Editing a minibinder against the ATP synthase epsilon chain

The starting design was a 90-residue minibinder that laid two helices and the loop between them across the strands of its target, the ATP synthase epsilon chain from Hyphomicrobiales. All structures and binding changes described here were computed, not measured.

Target sequence: MAQAFSFELVSPERLVLSESCTSVVVPGLDGFFTVLKDHSPVIASISPGVLEAEMEDGSKRDIYVRGGFADVANSGLKVLVEQALPIDELDHDKVAQLIKDAEEDVADAQSDDVRNEADLRLSRLHKLQAAVSK

Starting design: SEEYELEPLSEEEQRKLKVDLEKAVREAFTSEDFDVKEVIRLFRAYIMAFRGGPKELEEDKEVVFEVKGQPYAVIRRKGKKEVFRLRKKQ

A model of the two together, with the target as the first chain:
């Protein structure tokens, strides 16, 4: 018996998702964690990676996310990220462009914080590239 | 007034602004009165000033934002981002 909770995913451009889910696997900085109905409250930083949501109707959404945090509360899950890209919209060419962008960000970084984030993102994009089938 | 001067922020001033923006974003995002438009506005300002790479800005274009009623601008110059306080000319 899967119980539903509210899931909202926000990016700088828009509210990407606002739907009922039965589970969401979040790529946290300290590791992936699974949010179910009645998960204990927590705020976690987001690591670049794939967020996996199972919707109330049983369908699944896999979304590449980076740069933000998740707020797990009694009312549901809210996730705020700098970038959110559905996996089914990604192919090898698009991931290669994301890698190139991350490489440029490493080269252009003006502080250690910015460079370190871009380096981590680049590492995770290489793993994503290996996993993309087409 | 219709004209502004751009006052460069020191490294210390930039660190304080970054902290203030981070706090404002978190407070808006975790608020009981969660407002998506306000969260997006604050988060975009934070990203443009302190997170995204310079390529997210057009060269020599000003992106203006406010924190605690004080306007700031981020500008891409020679491939690098610079943050300024906006002050009205007297």

From the binder's first helix, Arg26 and Phe29 rested on target Phe69, with Phe29 also reaching the strand from Lys78 to Leu80. The second helix covered target Val10, Pro12 and Leu80, and its Arg51 formed a salt bridge with target Glu82. Each candidate was made by editing the best design so far and was compared with it.

The first candidate combined two loop edits, F34Y and P54R. Phe34 had touched target Lys78, while Pro54 had no steady partner. The pair was predicted to bind far better, and both edits were carried forward. Tyr34 stayed against Lys78 and added a hydrogen bond to target Glu8, while Arg54 formed a salt bridge with target Asp108. Each edit offered a partner to an acidic side chain, so either or both could explain the gain.

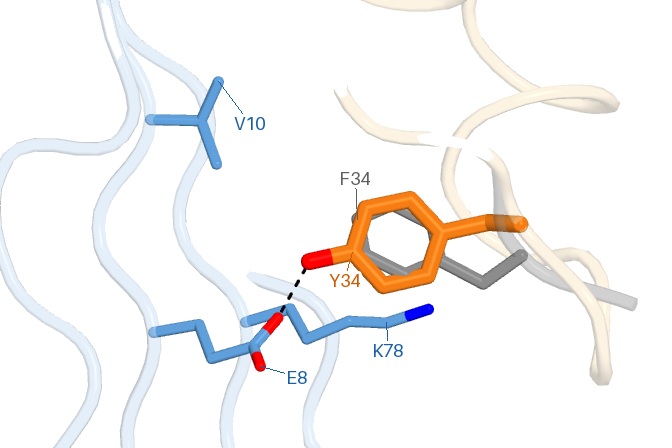
Binder edit F34Y near target Glu8, Val10 and Lys78, with the old side chain gray, the new one orange and target residues blue. These views use one predicted model apiece and draw its polar contacts as dashes; the text goes by what most predictions agree on, which may be fewer bonds.

Next came V39W with R54N. In the second helix, Val39 had sat against target Leu80, and in the loop beyond it Arg54 had paired with target Asp108. The result was a large predicted loss, and the binder could not be placed with confidence. Tryptophan may have been too bulky, and neutral asparagine cannot form a salt bridge, but there were no reliable contacts to support either explanation.

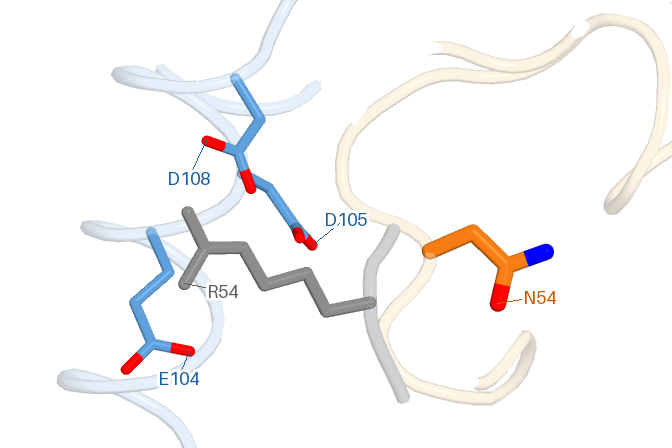
R54N, laid onto the earlier design's pose, with target Glu104, Asp105 and Asp108.

R44D and R51L replaced two arginines in the second helix, the first lying on target Pro12 and the second paired with target Glu82. This candidate scored far below the best design so far. Its position on the target was uncertain too. Removing two positive charges and adding a negative one plausibly made a poor match for an acidic surface.

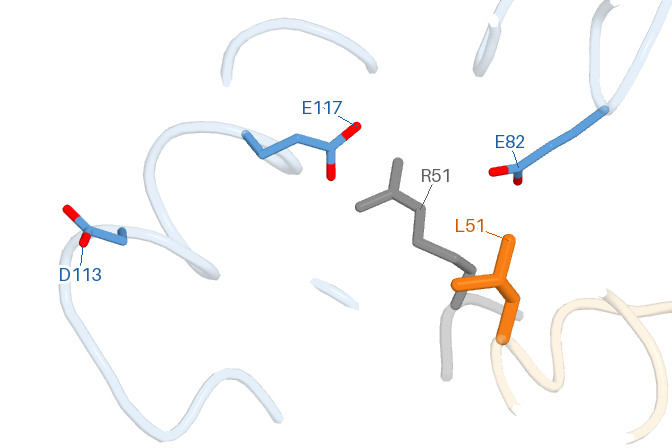
R51L with target Glu82, Asp113 and Glu117.

R51Y was then tried alone, changing the partner of target Glu82. It was computed to be strongly unfavorable, again without a dependable pose. This time the loss belonged to a single position. Tyrosine can donate a hydrogen bond but carries no positive charge, which suggests that the charge pairing mattered.

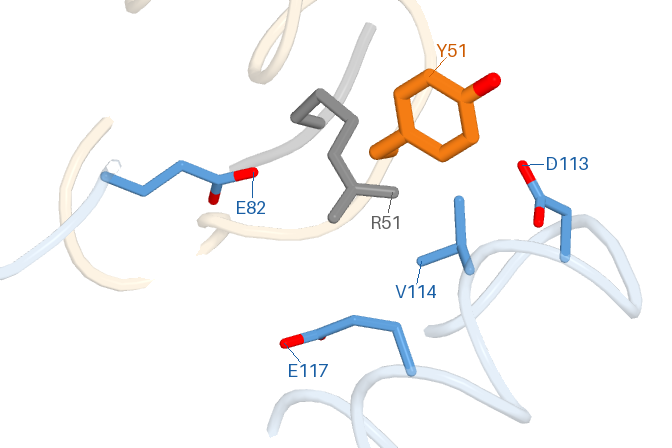
R51Y, overlaid on the earlier design's pose, with target Glu82, Asp113, Val114 and Glu117.

Another candidate joined K18R to Y34F. Lys18, in the first helix, had only grazed target Asp113, while Tyr34 had contacted target Glu8 and Lys78. It was predicted to bind far worse. Arg18 found no lasting partner, and Phe34 kept Lys78 but lost Glu8. Because phenylalanine is tyrosine without the hydroxyl, the missing hydrogen bond was a likely cause, although K18R could have contributed.

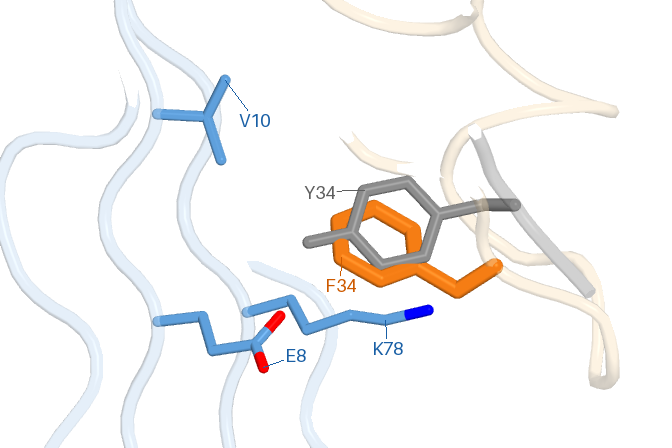
Y34F with target Glu8, Val10 and Lys78.

R26W and V36M changed one residue in each helix, where Arg26 had leaned on target Phe69 and Val36 on target Val10. A large predicted loss followed. Both new side chains kept those partners, and Trp26 added target Ile43 while Met36 added target Leu15. However, binder Phe29, Ile40 and Ile47 lost touch with target Val10, Arg14 and Pro12, respectively. The added bulk may have shifted the helices, making new contacts at the expense of existing ones.

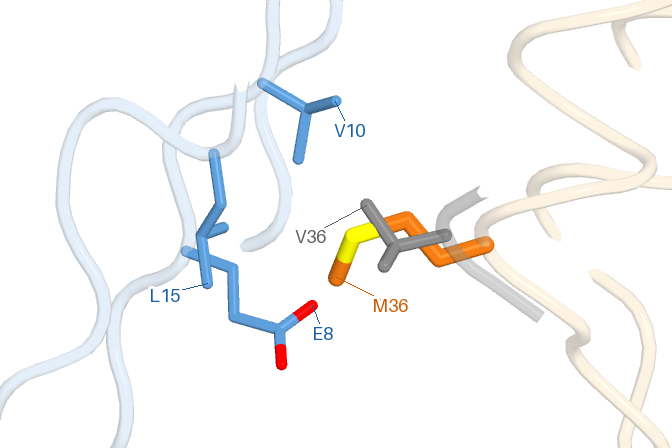
V36M with target Glu8, Val10 and Leu15.

R44L was paired with R51Y, replacing the arginines that met target Pro12 and Glu82. The candidate scored far below the best design so far. Leu44 still lay on Pro12, but Tyr51 hardly reached Glu82. Since R51Y had been very costly alone, the lost salt bridge was probably enough to account for the result.

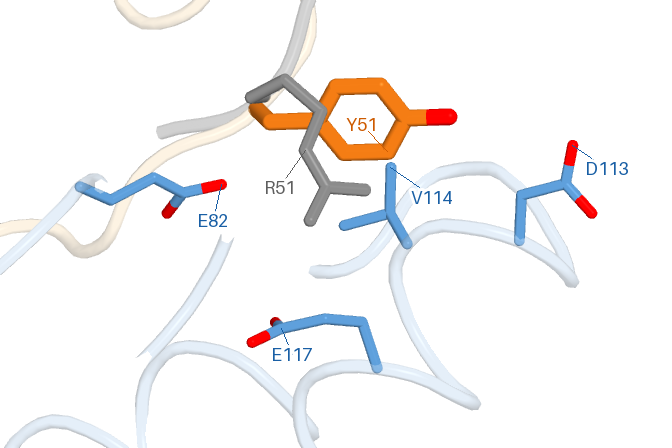
R51Y with target Glu82, Asp113, Val114 and Glu117.

F43N altered the middle of the second helix, where Phe43 had nestled among target Pro12, Leu80, Val81 and Glu82. The edit was computed to be favorable and was kept. Asn43 retained Leu80 and formed a hydrogen bond to the backbone of Val81. Elsewhere, binder Ser31 gained a backbone hydrogen bond to target Lys78, and Arg51 a salt bridge to target Asp113. A small amide can satisfy an exposed backbone group as a phenyl ring cannot, and it may also have let the binder settle more snugly.

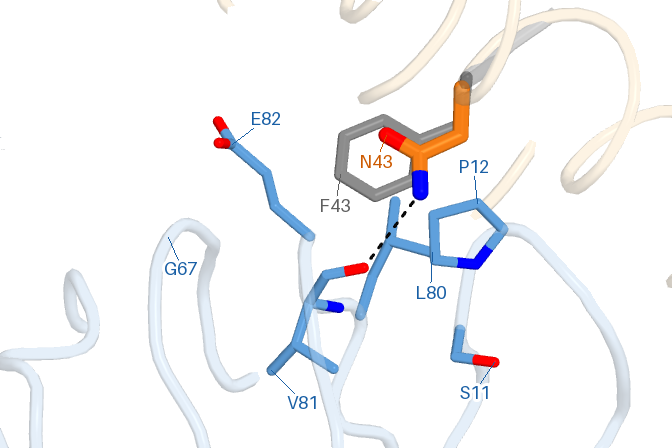
F43N with target Ser11, Pro12, Gly67, Leu80, Val81 and Glu82.

On that design, R44N was combined with K55Y. Arg44 had rested on target Pro12, and the loop residue Lys55 had formed a salt bridge with target Asp101. The pair brought a large predicted loss. Asn44 hydrogen-bonded to the Pro12 backbone, while Tyr55 left Asp101 for target Pro12 and Glu13. Binder Arg54 also engaged Glu13, and Asn43 lost its bond to target Val81. The binder appeared to have moved into a less suitable arrangement.

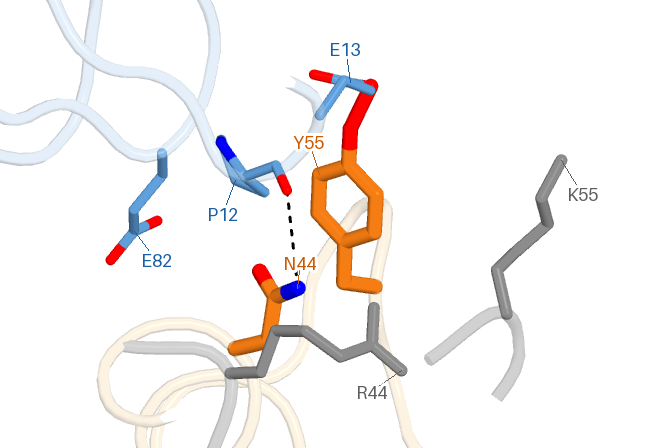
K55Y and R44N, with the old binder laid onto the new pose, beside target Pro12, Glu13 and Glu82.

The next edits were T30H and R44F. Thr30, in the first helix, had touched target Asp71, and Arg44 target Pro12. Together they were computed to be highly unfavorable. His30 hydrogen-bonded to Asp71 and reached target Ile43 and Phe69, and Phe44 stayed on Pro12. Yet binder Phe29 lost target Val10, Ser31 its backbone bond, and Lys18 a salt bridge to target Asp113. Histidine may have displaced its neighbors, or the charge at position 44 may have been missed.

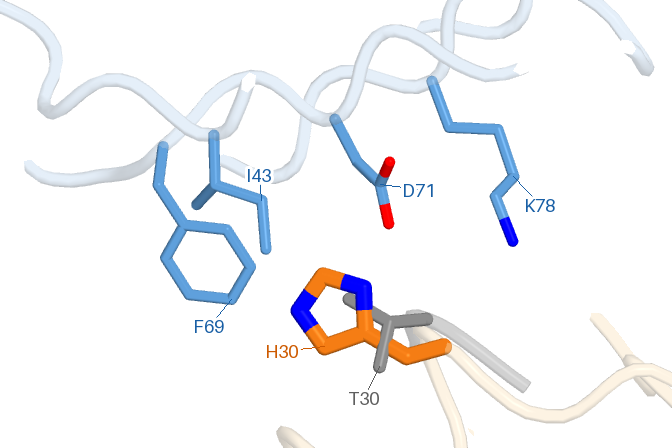
T30H with target Ile43, Phe69, Asp71 and Lys78.

Y34F was tried with R44M, changing the tyrosine beside target Glu8 and Lys78 and the arginine on target Pro12. This candidate was predicted to bind much worse. Met44 touched Pro12 and target Glu13, but Phe34 gave up Glu8, and binder Asn43 and Lys55 lost their hydrogen bond and salt bridge, respectively. A second loss involving Y34F strengthened the case for the hydroxyl, though still without isolating it.

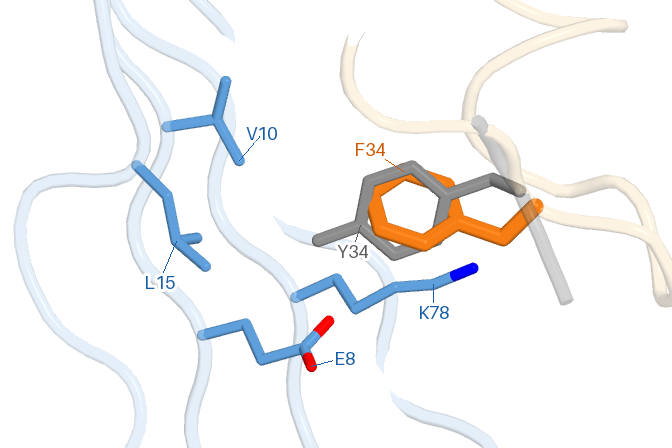
Y34F with target Glu8, Val10, Leu15 and Lys78.

K18H and M48A followed. Lys18 by now formed a salt bridge with target Asp113, whereas Met48, in the second helix, had no consistent target contact. The candidate scored above the best design so far, and both edits were carried forward. Neither new residue held on to the target, and binder Arg51 also lost its bridge to Asp113. The contacts did not explain this gain.

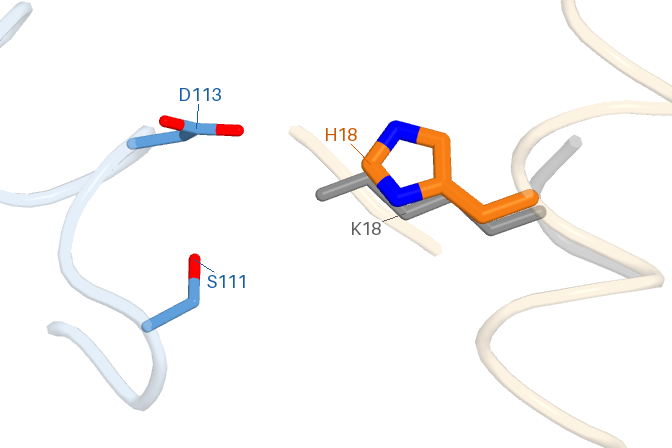
K18H with target Ser111 and Asp113.

V36R and I47V both lay in the second helix, where Val36 had brushed target Leu15 and Ile47 had pressed against target Pro12 and Glu82. The outcome was a predicted loss. Arg36 touched target Val10 and formed a salt bridge with target Glu8, while Val47 kept only Glu82. Binder Phe29 and Tyr34 lost their packing against Val10 and Glu8, respectively, so the arginine may have intruded on a patch that was already well occupied.

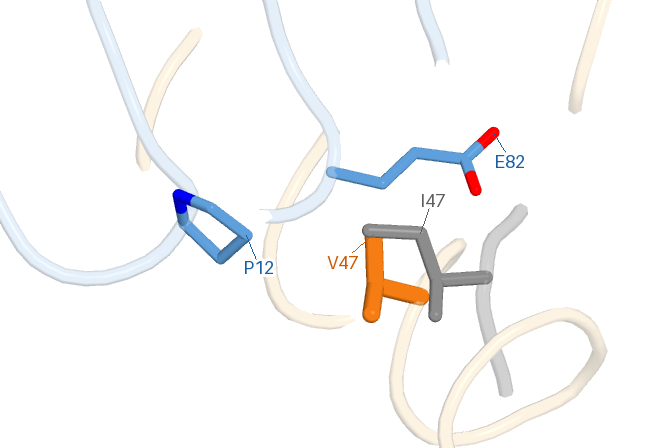
I47V with target Pro12 and Glu82.

V36R was then made by itself, replacing the valine near target Leu15. It scored far below the best design so far. Here Arg36 lay against Leu15 without a salt bridge, binder Tyr34 again lost its packing on target Glu8, and Ser31 and Asn43 lost their hydrogen bonds. As the earlier methionine had also suggested, a long side chain at this position seemed to disturb the surrounding fit.

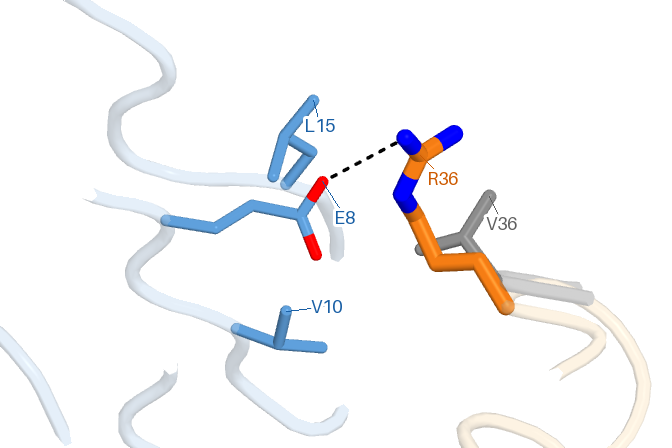
V36R with target Glu8, Val10 and Leu15.

Another candidate coupled I47V with E82K. Ile47 had contacted target Pro12 and Glu82, while the binder's own Glu82, in its fourth strand, had no regular target partner. The pair was predicted to bind worse. Val47 kept both contacts and Lys82 made none that lasted, but binder Val39 and Ile40 slipped off target Leu80 and Pro12, respectively. Shortening residue 47 may have changed how the helix sat, although its effect was not isolated.

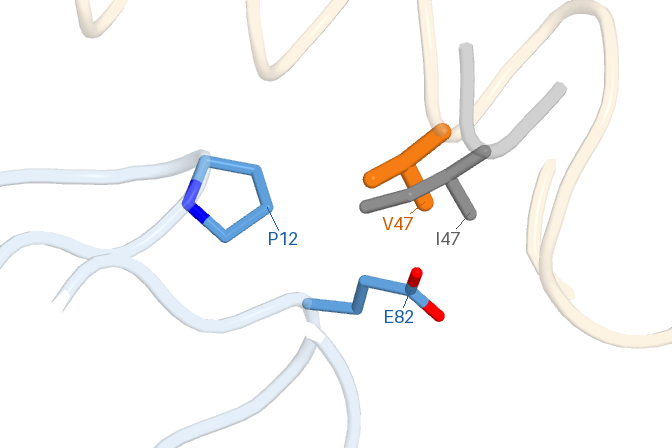
I47V beside target Pro12 and Glu82.

K88P changed a fourth-strand lysine that had no steady contact with the target. Predicted binding was about the same, and the edit was not kept. Pro88 did not engage the target either. Proline often disrupts strands, but it was perhaps tolerated this close to the end of the chain.

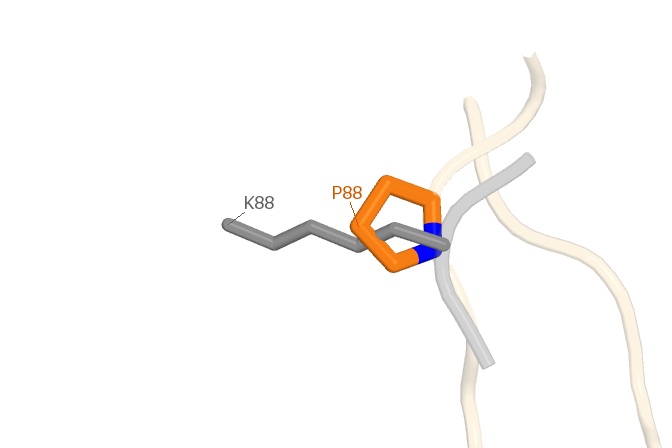
K88P, with no target residue near enough to be drawn.

Q14L replaced a first-helix glutamine that likewise lacked a stable target partner. The candidate scored about level with the best design so far and was not adopted. Leu14 also stayed out of the interface, so its hydrophobic side chain presumably had nothing on the target to cover.

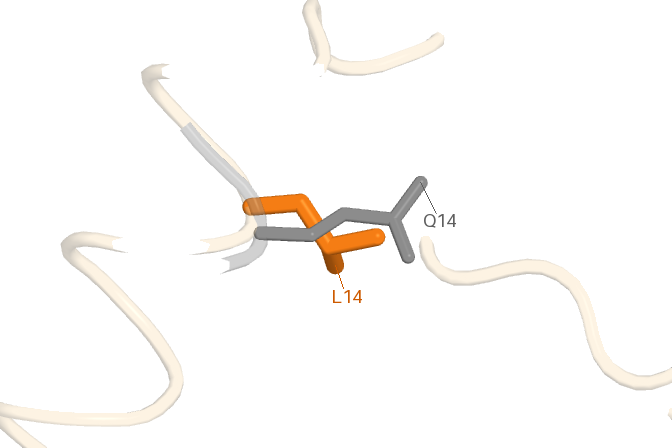
Q14L, with no target residue close enough to show.

The best design overall carried K18H, F34Y, F43N, M48A and P54R. It was predicted to bind far better than the starting design, and its interface was modelled with confidence.

Final design: SEEYELEPLSEEEQRKLHVDLEKAVREAFTSEDYDVKEVIRLNRAYIAAFRGGRKELEEDKEVVFEVKGQPYAVIRRKGKKEVFRLRKKQ

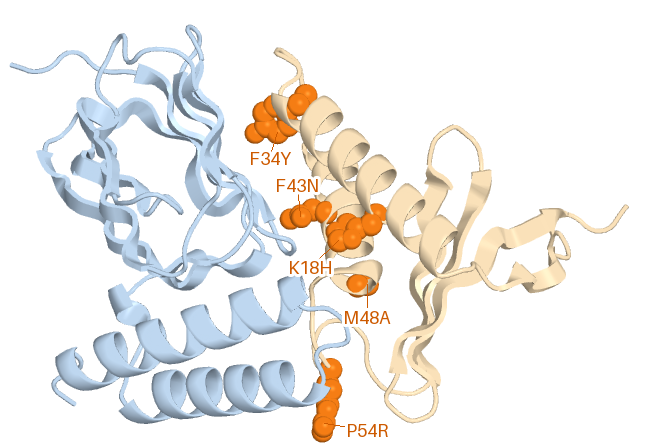
The whole final complex, with the target pale blue, the binder pale orange and the side chains that differ from the start as orange spheres.

For this target, the predictions favored a closely fitted hydrophobic center, with binder Phe29, Val39, Ile40 and Ile47 covering target Val10, Pro12, Phe69 and Leu80. They also favored specific hydrogen bonds, from a small amide at binder position 43 to the backbone of target Val81 and, probably, from a tyrosine at 34 to target Glu8. Positive side chains suited the target's acidic residues, with binder Arg51 meeting Glu82, Arg54 meeting Asp108 and Lys55 meeting Asp101. Of those three, only Arg51 was tested alone. Binder Arg44 also seemed worth keeping, although it was always replaced alongside another edit.

The predictions argued against removing these charges and against a long side chain at binder position 36. Less certainly, they disfavored extra bulk at 26, 30 and 39 and a shorter side chain at 47. New contacts tended to accompany a predicted gain only when the surrounding packing and hydrogen bonds largely survived.